A binder for this site had to cover a helical surface on which small hydrophobic patches lay among charged side chains. Alanines, leucines and phenylalanines offered something to pack against, but neighbouring aspartates, glutamates and arginines are costly to bury without polar partners. The target was a Chloroflexota protein containing an extradiol ring-cleavage dioxygenase LigAB LigA subunit domain, and the binder was a nanobody of 125 residues. All structures and changes in binding described here were computed, not measured.

Target sequence: MATLAQMDRLIGRALFDAEFRALLLADPEQAARQLRYRLDGGQIARIRSLDAQALDEIARRFESAIAQPVQSLSFW

Starting nanobody: QVQLVESGGGSVQAGGSLRLSCAASGQTSSIYAMGWFRQAPGKEREGVAALFVRSGVTYYADSVKGRFTVSLDNAKNTVYLQMNSLKPEDTALYYCAAALRRLFSVLTPESYDYWGQGTQVTVSA

The two are predicted to dock like this:
Amino acid sequence: MATLAQMDRLIGRALFDAEFRALLLADPEQAARQLRYRLDGGQIARIRSLDAQALDEIARRFESAIAQPVQSLSFW
Amino acid sequence: QVQLVESGGGSVQAGGSLRLSCAASGQTSSIYAMGWFRQAPGKEREGVAALFVRSGVTYYADSVKGRFTVSLDNAKNTVYLQMNSLKPEDTALYYCAAALRRLFSVLTPESYDYWGQGTQVTVSA
């Protein structure tokens, strides 16, 4: 069973890393193993119930609040 | 610089299938993810599917999950979109896109650095 702190790290990484998020939603056990965490059945079921497209929108909104890449700064 | 060229669009009846291809050339070793987007008349461009090149992990919009499959042929630097059980609502101009950096969002067009010209898919009732 993953601790609350481990679950926070798992979800936090999923918000900033679309590749990890896609793996987490498709195969939660494999994603957790990459961080050397173990999930119980309830934690797996909770993760699989997450709305992938809603999470992608949340990630988009968070990214838009951060300064954009160098390309916008280089058109001078 | 990366160039992307889509092909395989056309007209089909509802329930039919099409396979789109996106050939990448140039500095293709820098590609982090390949995405498929579509834009119907009067609508915003929307994400359809994506594939992360190194891991092979795929992502699908809810509207196409179970019907569309994205795949990669590394030897040809070509990503495919197999579209099955097509519906009139799938009618759109389909774009291939490449991202050269880690993504926060898979379905956000602004996150992708290079774009193809698009290939038309028309599904009649």

Residues are numbered sequentially along each chain, without an antibody numbering scheme. In the starting model, the binder's CDR2 lay against target Ala18, Glu19, Ala22 and Leu23, with Tyr32 of CDR1 also reaching Glu19. CDR3 extended from target Phe16 to the helix bearing Asp56, Arg60 and Glu63. Each mutant was made from, and compared with, the best design so far, called the parent.

## Mutant 1: F52L+V106N

When F52L+V106N was modelled, the complex was greatly destabilized. In the parent, Phe52 of CDR2 rested on target Ala18 and Glu19, while Val106 of CDR3 touched Ala18 and hydrogen-bonded through its backbone to target Asp56. The mutant could not be placed reliably on the target. Both substitutions plausibly disturbed the nonpolar cover over Ala18, but their effects could not be separated.

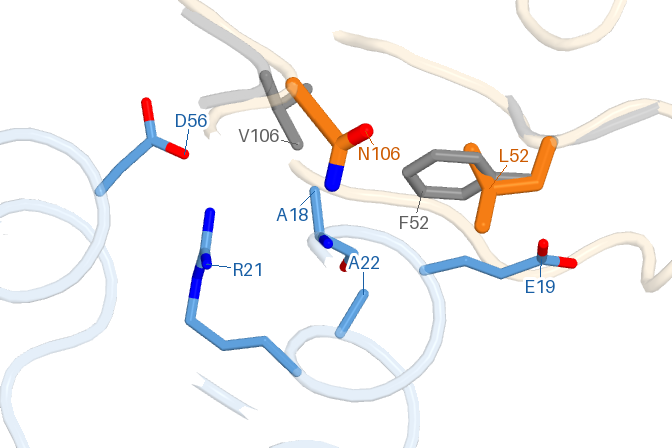
F52L+V106N laid onto the parent's pose, with old side chains gray, new ones orange, and target Ala18, Glu19, Arg21, Ala22 and Asp56 blue. These views use one predicted model apiece and draw its polar contacts as dashes; the text goes by what most predictions agree on, which may be fewer bonds.

## Mutant 2: F52M

For F52M, predicted affinity was far below the parent's. Changing binder Phe52 alone was enough to leave the binding geometry uncertain. Methionine is hydrophobic but flexible and has no flat face, which suggested that the surface at target Ala18 and Glu19 needed the shape of the ring as well as its nonpolar character.

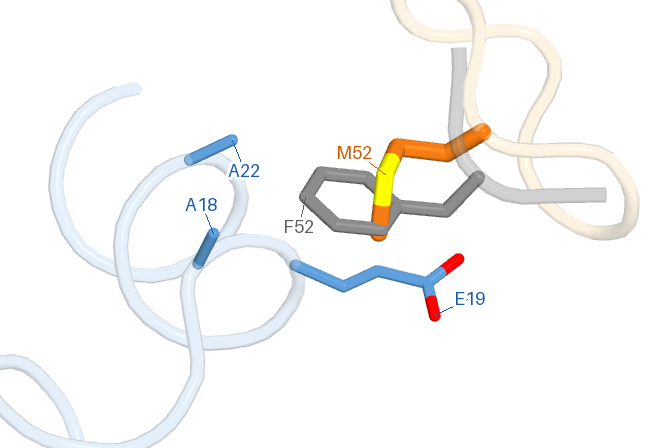
F52M beside target Ala18, Glu19 and Ala22.

## Mutant 3: L107F+T108G

The model indicated that L107F+T108G left the interface about as strong as before. In CDR3, Phe107 kept the backbone hydrogen bond to target Asp56 but lost leucine's packing against Gln53 and Asp56, and Gly108 only grazed target Arg60, where threonine had packed. New contacts may have compensated, including a salt bridge from binder Glu110 to Arg60 and a hydrogen bond from binder Ser111 to target Glu63. The pair was not kept.

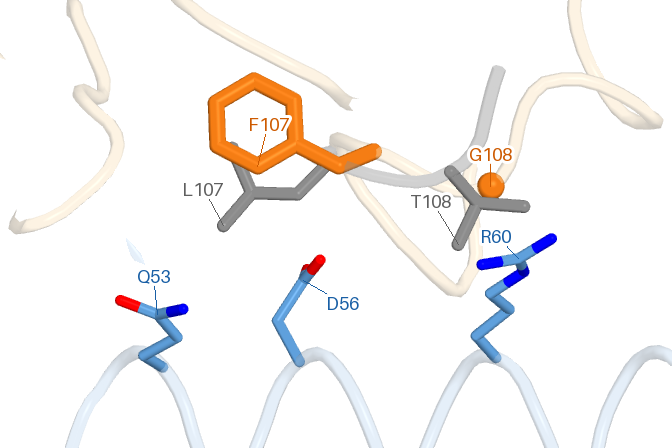
L107F+T108G with target Gln53, Asp56 and Arg60.

## Mutant 4: T58S

The T58S mutant was predicted to be about as able to bind as the parent. Threonine and serine at this CDR2 position each made only glancing contact with target Ala22, so removing a methyl group apparently mattered little. The parent stayed unchanged.

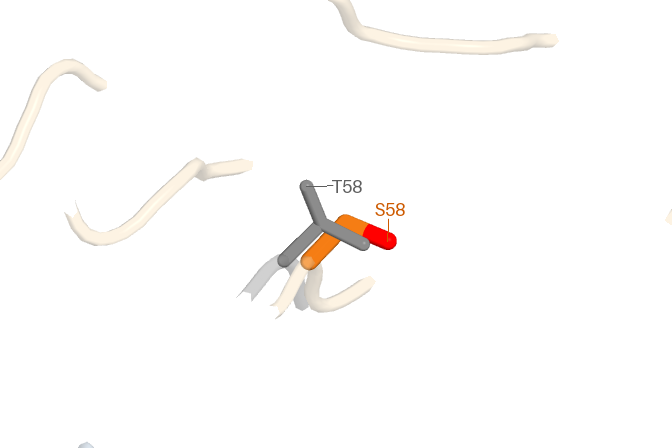
T58S, with no target residue near enough to be drawn.

## Mutant 5: F52R

With F52R introduced, predicted affinity fell steeply. The packing of binder Phe52 against target Ala18 and Glu19 gave way to a complex with no dependable arrangement. Arginine might seem a natural partner for Glu19, but a possible salt bridge probably could not repay the loss of the ring and the cost of putting a charge against alanine.

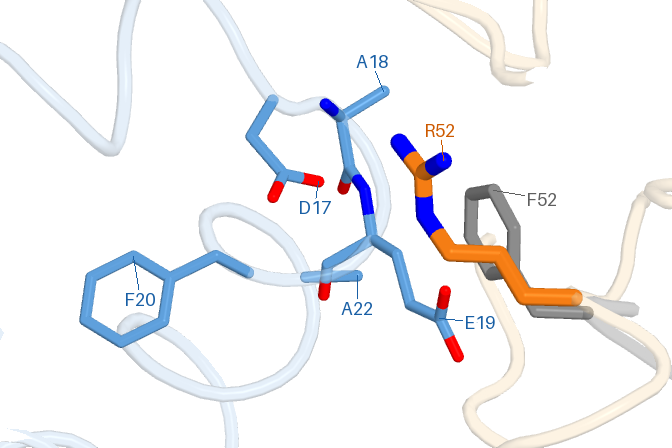
F52R laid onto the parent's pose near target Asp17, Ala18, Glu19, Phe20 and Ala22.

## Mutant 6: V53P

When V53P was modelled, the complex was stabilized, and this mutant became the parent. Neither valine nor proline at this CDR2 position made lasting contact with the target. However, binder Tyr32 exchanged its hydrogen bond to the side chain of target Glu19 for bonds to Asp17 and the backbone of Ala18 and Glu19. Proline restricts backbone motion, so it may have acted indirectly by holding the loop beside binder Phe52 in a favourable shape.

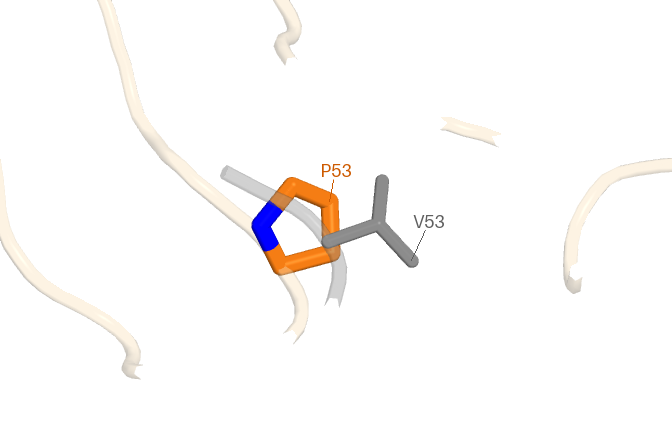
V53P, with no target residue within drawing distance.

## Mutant 7: Y59I+L107K

For Y59I+L107K, computed affinity was greatly diminished relative to the parent. Tyr59 of CDR2 had packed against target Arg21, Ala22, Ala52 and Asp56, hydrogen-bonding to Arg21 and the Ala52 backbone. Binder Leu107 had also lain against Asp56 and bonded to it through the backbone. No trustworthy pose emerged for the mutant. The branched isoleucine may have fitted poorly, or the lysine charge may have been costly to bury, but neither was tested alone.

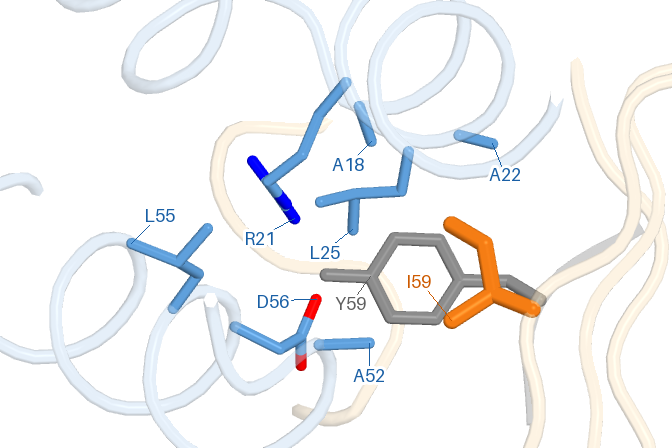
Y59I laid onto the parent's pose among target residues including Arg21, Ala22, Ala52 and Asp56.

## Mutant 8: F104L

According to the model, F104L weakened the interface, and it was not kept at this step. Phe104 of CDR3 had packed against target Phe16, Ala59, Phe62 and Glu63. Leucine retained Phe16, Glu63 and the backbone hydrogen bond to target Arg21, but no longer reached Ala59 or Phe62. Binder Tyr32 also lost its bond to the target Ala18 backbone. In this parent, the smaller side chain seemed to fill the hydrophobic patch less well.

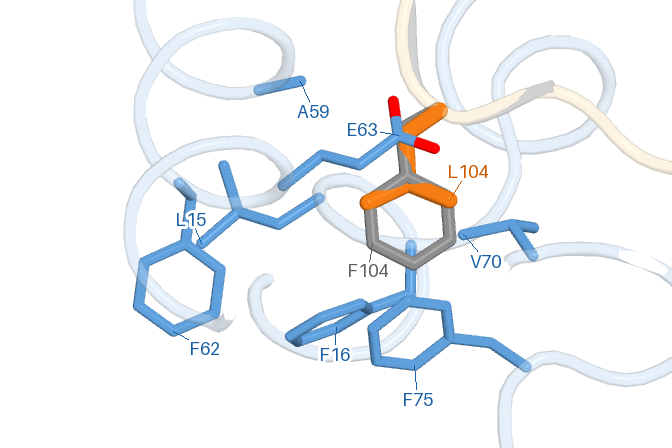
F104L with target residues including Phe16, Ala59, Phe62 and Glu63.

## Mutant 9: T58I

The T58I mutant was expected to be less able to bind the target. The marginal contact between binder Thr58 and target Ala22 disappeared, and neighbouring Tyr59 lost its packing against target Asp56 while gaining a hydrogen bond to the Gln53 backbone. Since serine had been tolerated, a small hydroxyl-bearing residue here may have helped to position the adjacent tyrosine.

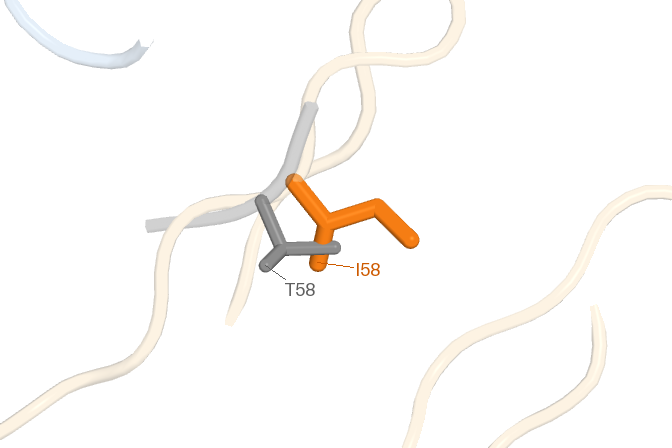
T58I, with no target residue close enough to appear.

## Mutant 10: Y32A

With Y32A introduced, predicted affinity held roughly steady, and the parent was retained. Alanine gave up all that binder Tyr32 had done, including hydrogen bonds to target Asp17 and the backbone of Ala18 and Glu19. Elsewhere, binder Phe52 and Tyr59 lost contact with target Ala22, and Tyr59 gained a bond to the target Gln53 backbone. The bonds of Tyr32 may have been worth little because water could satisfy the same groups.

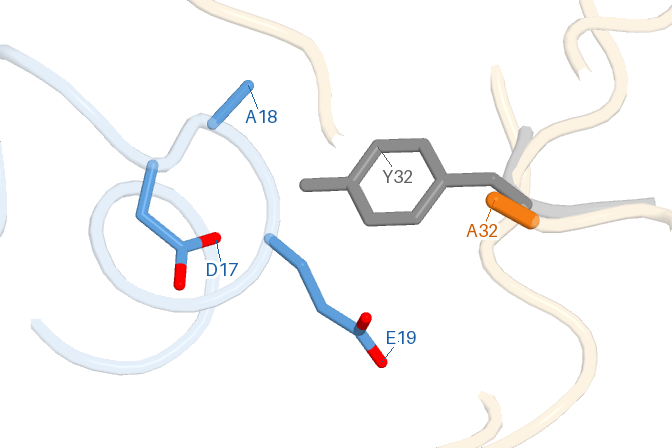
Y32A beside target Asp17, Ala18 and Glu19.

## Mutant 11: S105Y+V106N

When S105Y+V106N was modelled, the complex was strongly destabilized. Target Asp56 lost its hydrogen bonds from the side chain of binder Ser105 and the backbone of Val106. Tyr105 instead lay against Asp56 and target Arg60, while Asn106 merely brushed target Ala18. CDR2 also lost contacts with target Ala22 and Ala52. Disrupted bonding around the aspartate was a plausible cause, although neither substitution could be singled out.

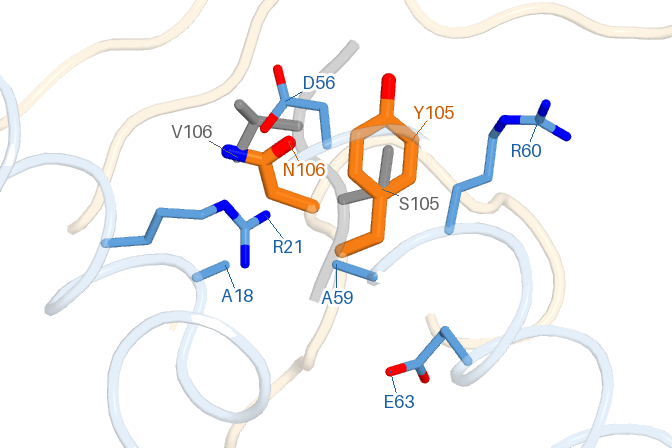
S105Y+V106N with target residues including Ala18, Asp56, Arg60 and Glu63.

## Mutant 12: V57A+L103S

For V57A+L103S, predicted affinity improved over the parent, and both substitutions were carried forward. In CDR2, Ala57 kept valine's contact with target Leu23 but not with Ala22. In CDR3, Ser103 lost the bond between the Leu103 backbone and that of target Ala18, and only skimmed Phe16, Ala18 and Glu63. Binder Tyr32 also lost bonds to target Asp17 and Ala18. These contacts did not explain the gain.

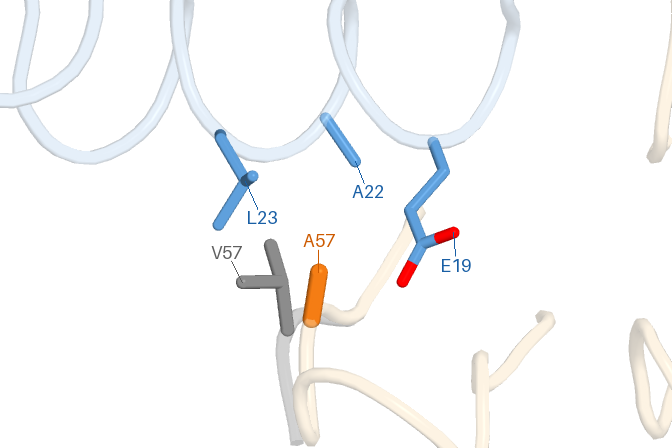
V57A beside target Glu19, Ala22 and Leu23.

## Mutant 13: F104L+T108Y

The model indicated that F104L+T108Y strengthened the interface, making this mutant the parent. Binder Leu104 lost phenylalanine's contacts with target Phe62 and Ile66 but kept Phe16, Ala59 and Glu63. Where binder Thr108 had touched target Arg60, tyrosine spread across Asp56, Glu57 and Arg60. Binder Glu110 gained a salt bridge to Arg60, and Ser105 traded its hydrogen bond to Asp56 for packing.

Because F104L alone had been unfavourable, the broad tyrosine ring was the likelier source of the gain. The parent had changed in between, however, and T108Y was never tested alone.

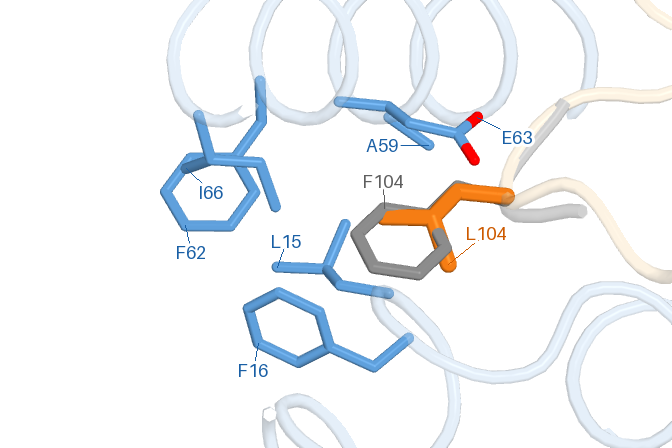
F104L with target Leu15, Phe16, Ala59, Phe62, Glu63 and Ile66.

## Mutant 14: S105H

The S105H mutant was predicted to be much less able to bind. Like serine, binder His105 packed against target Asp56 and Arg60, and it added a hydrogen bond to Glu63, while the binder's framework Asp62 lost its backbone bond to target Gln53. These changes hardly accounted for so large a loss. A bulky ring may have been difficult to accommodate among the charged side chains, consistent with the mutant containing S105Y.

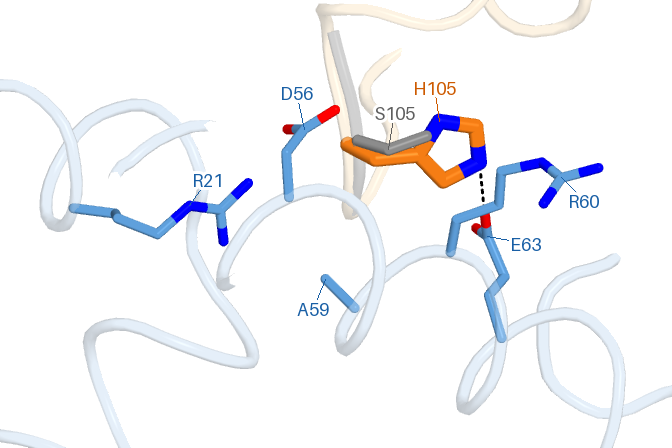
S105H among target Arg21, Asp56, Ala59, Arg60 and Glu63.

## Mutant 15: Y59L+L100V

With Y59L+L100V introduced, computed affinity stayed about level, and the pair was not adopted. Binder Leu59 still packed against target Ala22 and Ala52, but lost tyrosine's hydrogen bonds and its contacts with Arg21, Leu25 and Asp56. Position 100 of CDR3 had no persistent target contact before or after, and binder Ala57 gained contact with Ala22. Nonpolar packing at position 59 thus appeared sufficient, at least alongside L100V.

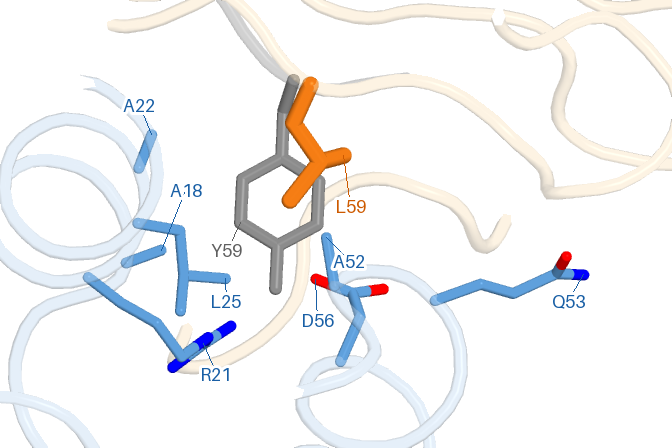
Y59L with target residues including Arg21, Ala22, Leu25, Ala52 and Asp56.

## Mutant 16: F52T+V106I

When F52T+V106I was modelled, the complex was severely destabilized. Binder Phe52 had covered target Ala18, Glu19 and Ala22, and the Val106 backbone had bonded to target Asp56, but the mutant had no reliable binding orientation. The earlier single substitutions at position 52 pointed to loss of the ring, though a contribution from isoleucine could not be excluded.

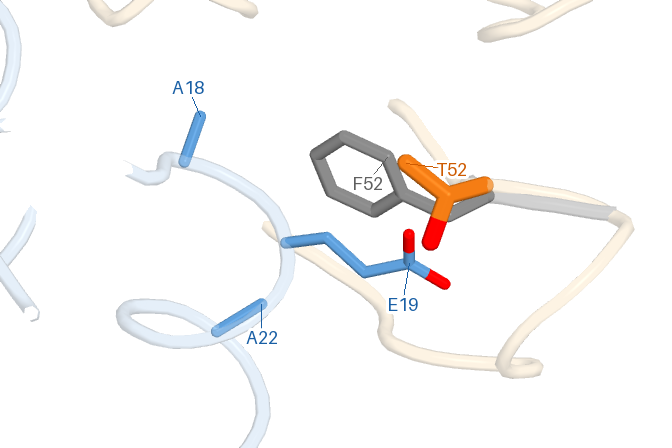
F52T laid onto the parent's pose beside target Ala18, Glu19 and Ala22.

## The resulting design

The best design was mutant 13, which carried V53P+V57A+L103S+F104L+T108Y and was predicted to bind far better than the starting nanobody.

Final sequence: QVQLVESGGGSVQAGGSLRLSCAASGQTSSIYAMGWFRQAPGKEREGVAALFPRSGATYYADSVKGRFTVSLDNAKNTVYLQMNSLKPEDTALYYCAAALRRSLSVLYPESYDYWGQGTQVTVSA

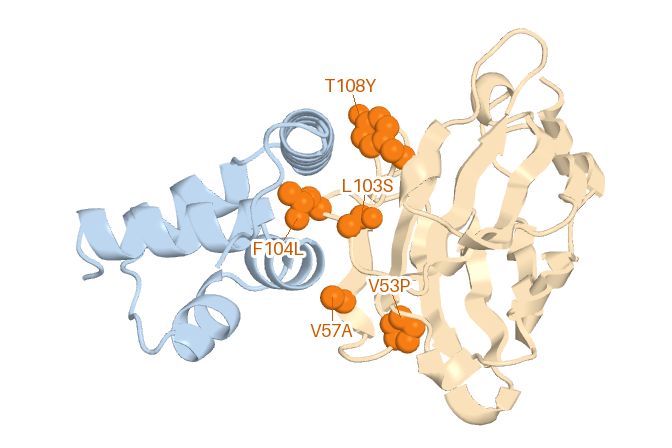
The whole final complex, with the target pale blue, the binder pale orange, and side chains that differ from the start as orange spheres.

In CDR2, the predictions most clearly favoured phenylalanine at binder position 52, over target Ala18, Glu19 and Ala22. Around it they favoured proline at 53, threonine or serine at 58, and tyrosine or leucine at 59, the latter tested only with L100V. Alanine at 57 and serine at CDR3 position 103 were favoured as a pair, whereas Tyr32 of CDR1 appeared dispensable.

In CDR3, the predictions favoured a hydrophobic residue at 104 against target Phe16 and Ala59, a small serine at 105, and the backbone of 106 and 107 bonded to target Asp56. Phenylalanine outperformed leucine at 104 in the direct comparison, but the best design paired leucine with tyrosine at 108, which joined binder Glu110 against target Arg60. The changes to avoid were replacing Phe52 with a nonaromatic residue, enlarging Ser105 and placing isoleucine at 58. Y59I, L107K and substitutions at 106 remained suspect, having appeared only in unfavourable pairs.